How does a binder grip a surface where greasy side chains lie beside hydroxyls and carboxylates? Covering nonpolar groups is generally favorable, but a polar group that loses its water needs a new partner. A largely helical site on a PqqD family protein from Nocardioides poses this problem to a 121-residue nanobody.

Target sequence: MRIDDTTTLRRNPSALGTSTGDTMVLLDERGEYLELNPVGVSVWECLEQPTTFGALVLLLATEYGAAAAQVRGDVLPFLDELAERGLVLLT

Starting nanobody: QVQLVESGGGLVQAGGSLRLSCAASGFTFSTTPMGWYRQAPGKQRELVAAIASRGNANYADFVKGRFTISRGNAKNTVYLQMNSLSVEDTAVYYCATINLRRADSDHRPYWGQGTQVTVSS

Co-folded model of the target and the binder:
Amino acid sequence: MRIDDTTTLRRNPSALGTSTGDTMVLLDERGEYLELNPVGVSVWECLEQPTTFGALVLLLATEYGAAAAQVRGDVLPFLDELAERGLVLLT
Amino acid sequence: QVQLVESGGGLVQAGGSLRLSCAASGFTFSTTPMGWYRQAPGKQRELVAAIASRGNANYADFVKGRFTISRGNAKNTVYLQMNSLSVEDTAVYYCATINLRRADSDHRPYWGQGTQVTVSS
């Protein structure tokens, strides 16, 4: 799946999650758990509303004080996994 | 309680300029990253610019070079200077807080009511 800056990301409305301090656990539609570290929680929180990949990168770069290119490289594989698990929908 | 109040919108001719302001209260402004978003009719709300608490700014590709986000921490105010406006910039502009590191309710994003910017040809 190719994600570019114009790809809109959104949570799958059927995804369930529960917070565990500064981490979170998501339950995918197959009944398997995924634990999110703090950066993963930030991504998930950003997707409370549909958000383009470009906007997600800029928000994370601003929040963490990191270069946009580094954020892209760190976040793309994670978003690919969320999409593969059906936790995030791409359009 | 948290309040964000946008001002400075209005009608402007293409090629013109506007400066938006967002007065903030009810939270520690100086340590909070801030953003400007916009929403045109029939479109999804989109990020325009974001500014870190220390002043580093990031811009969406479509506005880079024309707009400047800034903040006055002594005045609890965030600004958006918009130059070279075109009809595609017509939208309601919203100020918002940014908080992605924490999942607690005290750091949820807060939104202003918005200010209308209308660019005529």

All structures and binding effects here are computed predictions, and experiments might show something different. Numbering runs sequentially along each chain rather than by an antibody scheme. Each mutant is made from, and compared with, the working design, meaning the best so far.

## Mutant 1: R101→M

In the binder's CDR3 loop, R101 lies against target E63 and Y64, forming a salt bridge with E63 and a hydrogen bond to its backbone. Can methionine, long but uncharged, take its place?

Result: The mutant ranks worse, and its position on the target is uncertain. Methionine probably cannot make up for arginine's polar interactions.

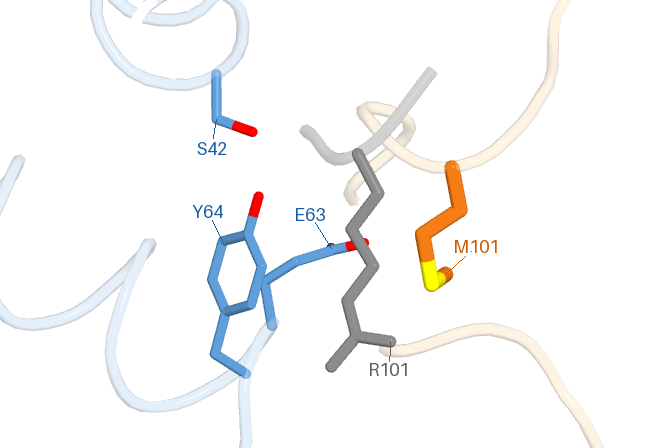
R101→M laid onto the earlier pose, with the old side chain gray, the new one orange and target S42, E63 and Y64 blue. Dashes in these pictures mark polar contacts in a single prediction; only those that persist from model to model count as bonds in the text.

## Mutant 2: I51→L

Binder I51, in CDR2, only grazes target T62. What happens when its isomer, leucine, moves the branch point one carbon outward?

Result: Predicted affinity is lower, and no reliable binding geometry emerges. So faint an original contact does not explain the loss.

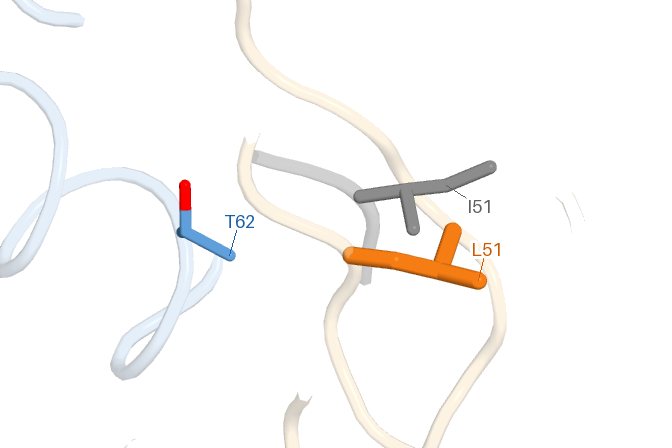
I51→L with target T62.

## Mutant 3: N58→L

The binder's N58, in CDR2, rests on the target's L58 and hydrogen-bonds to its T62. How does leucine fare between these nonpolar and polar neighbors?

Result: It ranks far worse, and the complex cannot be modelled with confidence. Leucine is roughly similar in shape but lacks the amide, which suggests that the bond to target T62 matters.

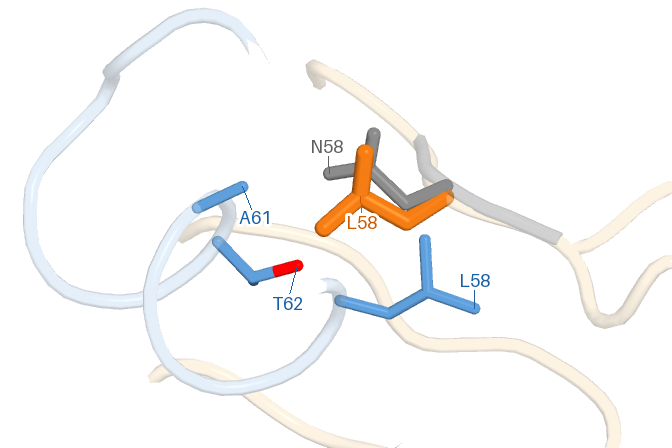
N58→L laid onto the earlier pose, with target L58, A61 and T62.

## Mutant 4: P109→D

Binder P109, in CDR3, has no consistent contact with the target in the working design. Does an aspartate here make a difference?

Result: This is a poorer predicted binder, with no dependable placement. Proline's ring may help shape the loop, or an added negative charge may be unwelcome near an acidic site.

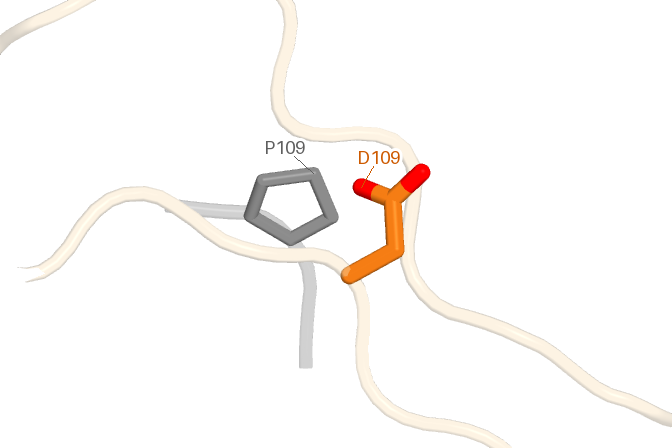
P109→D, with no target residue near enough to draw.

## Mutant 5: A52→G

In CDR2, binder A52 just brushes target T62. What follows from removing its methyl group to leave glycine?

Result: The mutant ranks better and becomes the working design. G52 still makes only slight contact, but binder N56 gains a hydrogen bond to the backbone of target T62. Glycine's flexibility may let the loop settle so that this bond can form.

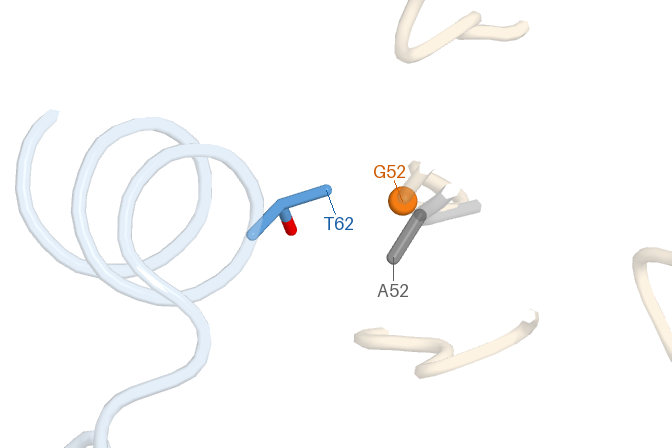
A52→G with target T62.

## Mutant 6: R102→H

Binder R102, in CDR3, hydrogen-bonds to target S19 and forms a salt bridge with target E45. Will histidine serve?

Result: Predicted affinity is lower. H102 keeps neither interaction and only skims E45, probably because it is shorter and mostly uncharged at neutral pH.

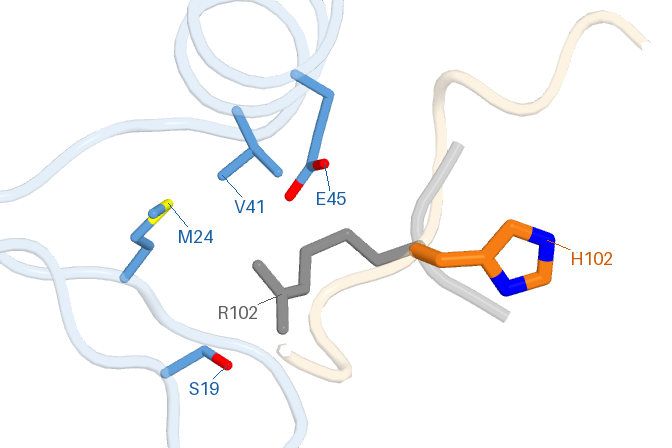
R102→H with target S19, M24, V41 and E45.

## Mutant 7: L100→F

Binder L100, in CDR3, nestles among target S42, C46, L59, L60 and E63, while its backbone hydrogen-bonds to S42 and E63. What does a larger, aromatic side chain do?

Result: The ranking is about the same, so leucine stays. F100 keeps the backbone bonds but leans on target E45 and C46. Binder P33 now meets target E63, while binder R101 loses its salt bridge and hydrogen-bonds to E63 through its own backbone instead of its side chain. These gains and losses may cancel.

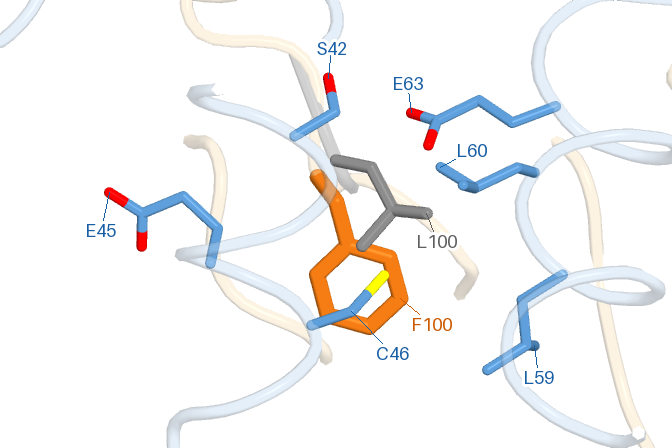
L100→F with target S42, E45, C46, L59, L60 and E63.

## Mutant 8: R101→I

Binder R101 still pairs with target E63 and lies against target Y64. How does branched, nonpolar isoleucine compare?

Result: It makes a poorer predicted binder, whose docking is uncertain. As with methionine, the likely trouble is a side chain that offers no good partner to nearby polar groups.

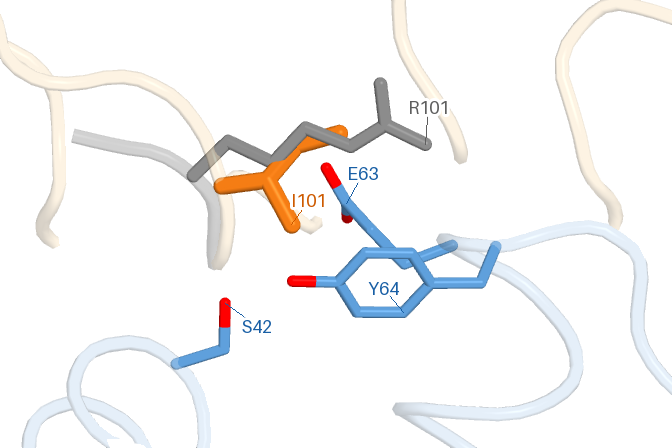
R101→I with target S42, E63 and Y64.

## Mutant 9: H107→K

Binder H107, in CDR3, sits against target E45. What comes of offering that glutamate a positively charged lysine?

Result: Predicted affinity is essentially unchanged, and histidine is kept. K107 makes no lasting contact with the target, so opposite charges do not guarantee a salt bridge.

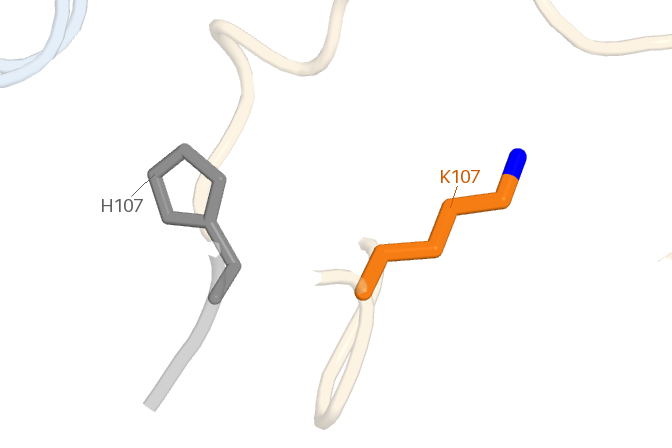
H107→K, with the old binder laid onto the new pose and no target residue near enough to draw.

## Mutant 10: A50→S

The methyl group of binder A50, in CDR2, rests against target T62. What is the effect of adding a hydroxyl to make serine?

Result: Predicted affinity is far lower, and no trustworthy arrangement of the complex appears. The hydroxyl may crowd a close fit or lose its water without finding a partner.

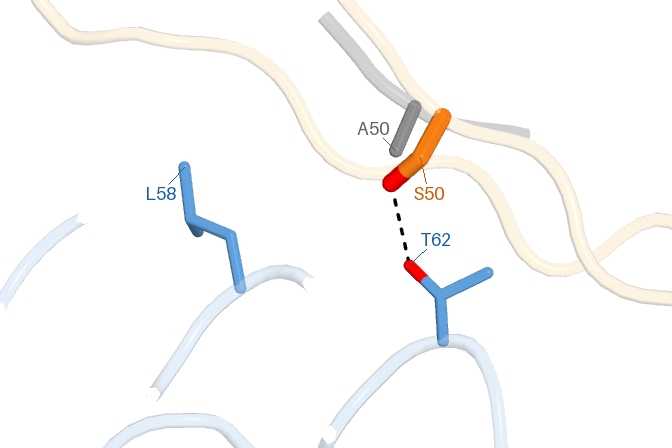
A50→S with target L58 and T62.

## Mutant 11: H107→R

Binder H107 touches target E45. Does arginine, with its long reach and broad charged tip, change the picture?

Result: The mutant ranks about level and is not carried forward. R107 rests against E45 without forming a salt bridge, apparently adding little to what histidine provides.

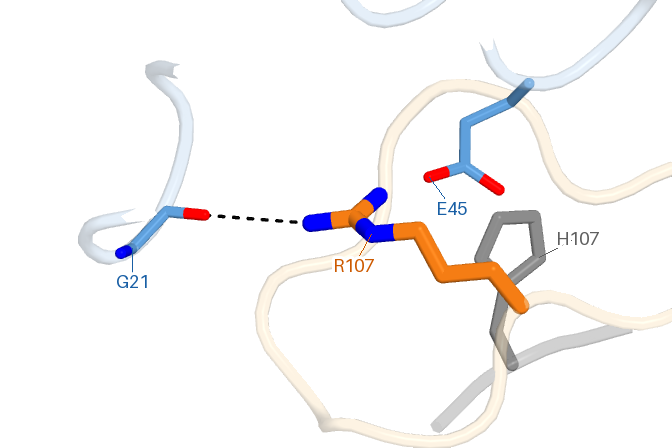
H107→R with target G21 and E45.

## Mutant 12: R101→N

Binder R101 reaches target E63 and Y64 with a long, charged side chain. What if it becomes asparagine, which is short, neutral and polar?

Result: The ranking hardly moves, and arginine stays. The binder shifts, leaving N101 in glancing contact with target E45. Binder L100 loses target S42 and C46, while binder N99 gains contact and a hydrogen bond with target E63. This rearrangement may compensate in a way that methionine and isoleucine do not support.

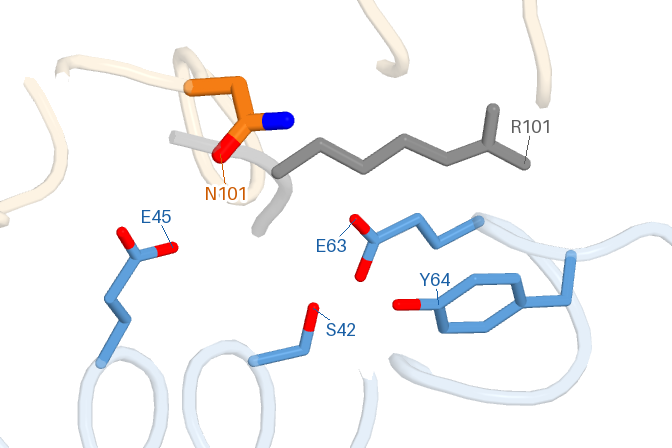
R101→N with target S42, E45, E63 and Y64.

## Mutant 13: N56→V

Binder N56, in CDR2, hydrogen-bonds to the backbone of target T62. How does compact, nonpolar valine do here?

Result: It ranks worse, leaving the binding geometry unresolved. Valine's side chain cannot form that bond, a plausible cause of the drop.

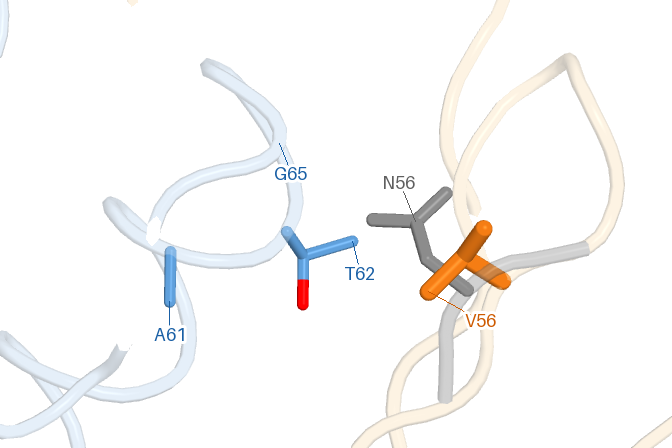
N56→V with target A61, T62 and G65.

## Mutant 14: H107→Y

Binder H107 presents a small ring to target E45. Does tyrosine's larger ring alter the outcome?

Result: It is a comparable predicted binder, so histidine remains. Y107 also lies against E45. With lysine and arginine equally tolerated, side-chain identity seems to matter little here.

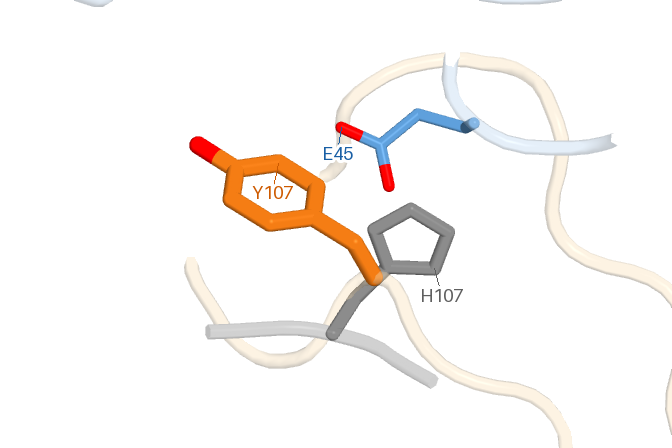
H107→Y with target E45.

## Mutant 15: R108→K

Binder R108, in CDR3, scarcely reaches target E48. What happens when lysine carries the positive charge instead?

Result: Predicted affinity stays about the same, and the replacement is not kept. K108 has no persistent target contact, suggesting that arginine's faint one contributes little.

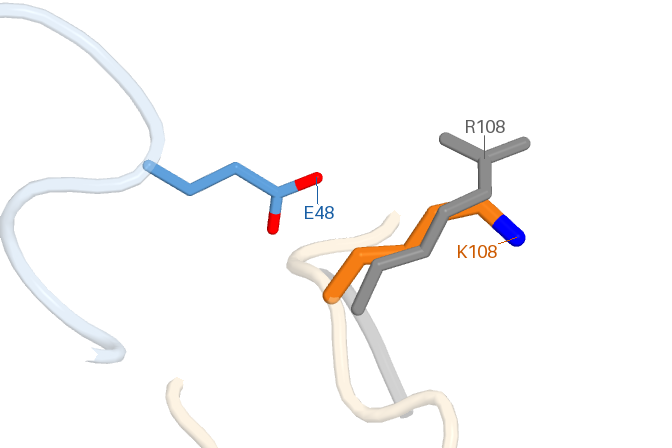
R108→K with target E48.

## Mutant 16: L100→Q

Binder L100 contacts target S42, C46, L59, L60 and E63, with backbone hydrogen bonds to S42 and E63. How does polar glutamine fare in this setting?

Result: Predicted affinity is higher, and this becomes the working design. The binder shifts, and Q100 trades the old contacts for a hydrogen bond from its backbone to target E45. Binder P33 and N99 now lie against target E63, with N99 hydrogen-bonding to it. Binder R101 loses its packing against target E63 and Y64 and its bond to the E63 backbone. The benefit probably comes from the rearranged loop, which a polar residue may favor more than leucine or phenylalanine does.

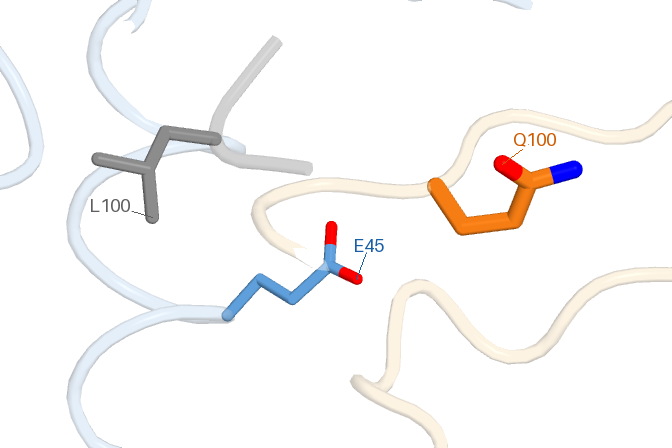
L100→Q with target E45, the old binder laid onto the new pose.

## Mutant 17: Q100→N

Binder Q100 hydrogen-bonds through its backbone to target E45. What does shortening the side chain by one carbon, to asparagine, do?

Result: The mutant ranks better and takes over as the working design. N100 keeps the bond, the backbone of binder N99 also bonds to E45, and binder D106 gains a hydrogen bond to target S19. The shorter amide may help its neighbors line up with their partners.

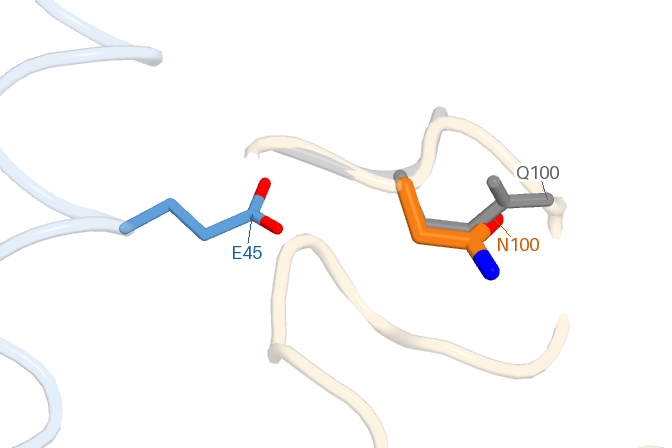
Q100→N with target E45.

## Mutant 18: N56→S

The amide of binder N56 bonds to the backbone of target T62. Can serine's hydroxyl do the same job?

Result: This is a poorer predicted binder. S56 only brushes T62, and target S19 now bonds to the backbone of binder S105 instead of to binder D106. Together with valine, serine suggests that this position needs both a hydrogen-bond donor and enough reach.

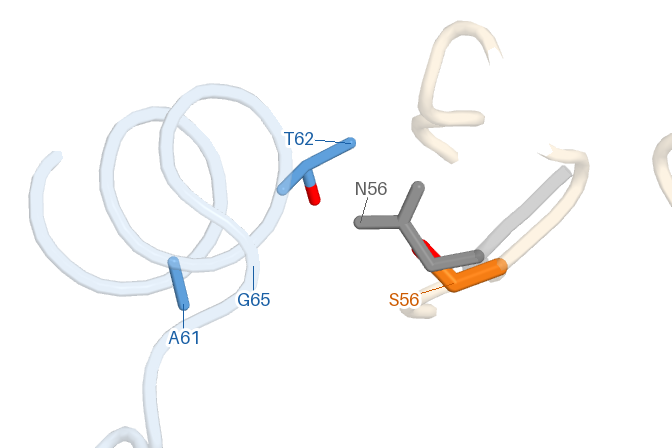
N56→S with target A61, T62 and G65.

## The best-ranked design

Mutant 17, which carries A52→G/L100→N relative to the starting nanobody, is the best of the series. It ranks far better than the start, and its interface is predicted with confidence.

Final sequence: QVQLVESGGGLVQAGGSLRLSCAASGFTFSTTPMGWYRQAPGKQRELVAAIGSRGNANYADFVKGRFTISRGNAKNTVYLQMNSLSVEDTAVYYCATINNRRADSDHRPYWGQGTQVTVSS

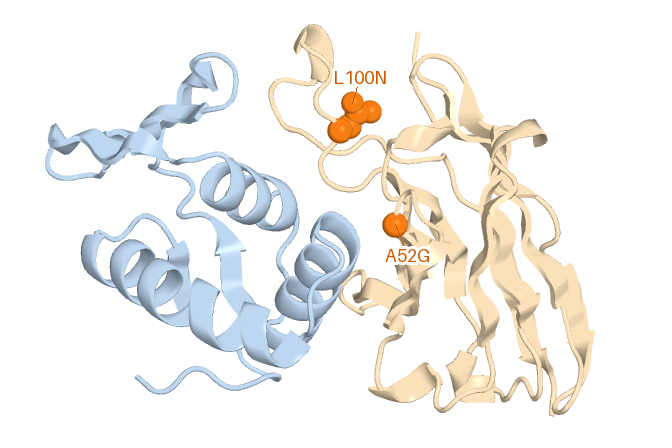
The whole final complex, with the target pale blue, the binder pale orange and side chains that differ from the start as orange spheres.

## What this target wants

The predictions favor nonpolar cover for target A55, L58 and L59, supplied by binder L47 and I98, although neither is varied here. Around target T62, they favor a closely fitted CDR2, with small, nonpolar A50, isoleucine at 51, glycine at 52 and hydrogen-bonding asparagines at 56 and 58.

Toward target S19, S42, E45 and E63, they favor a polar CDR3. A short amide does best at binder position 100, accompanied by hydrogen bonds from N99 and D106. Binder R101 ends up hydrogen-bonded to target S42 and salt-bridged to target E63, though asparagine is tolerated there in an earlier design. Arginine is preferred to histidine at binder position 102, while 107 and 108 accept the replacements tried.

Above all, the predictions argue against serine at binder position 50 and leucine at 58. They also disfavor valine or serine at 56, nonpolar side chains at 101 and aspartate in place of P109, which lies against target E45 and E48 in the final model.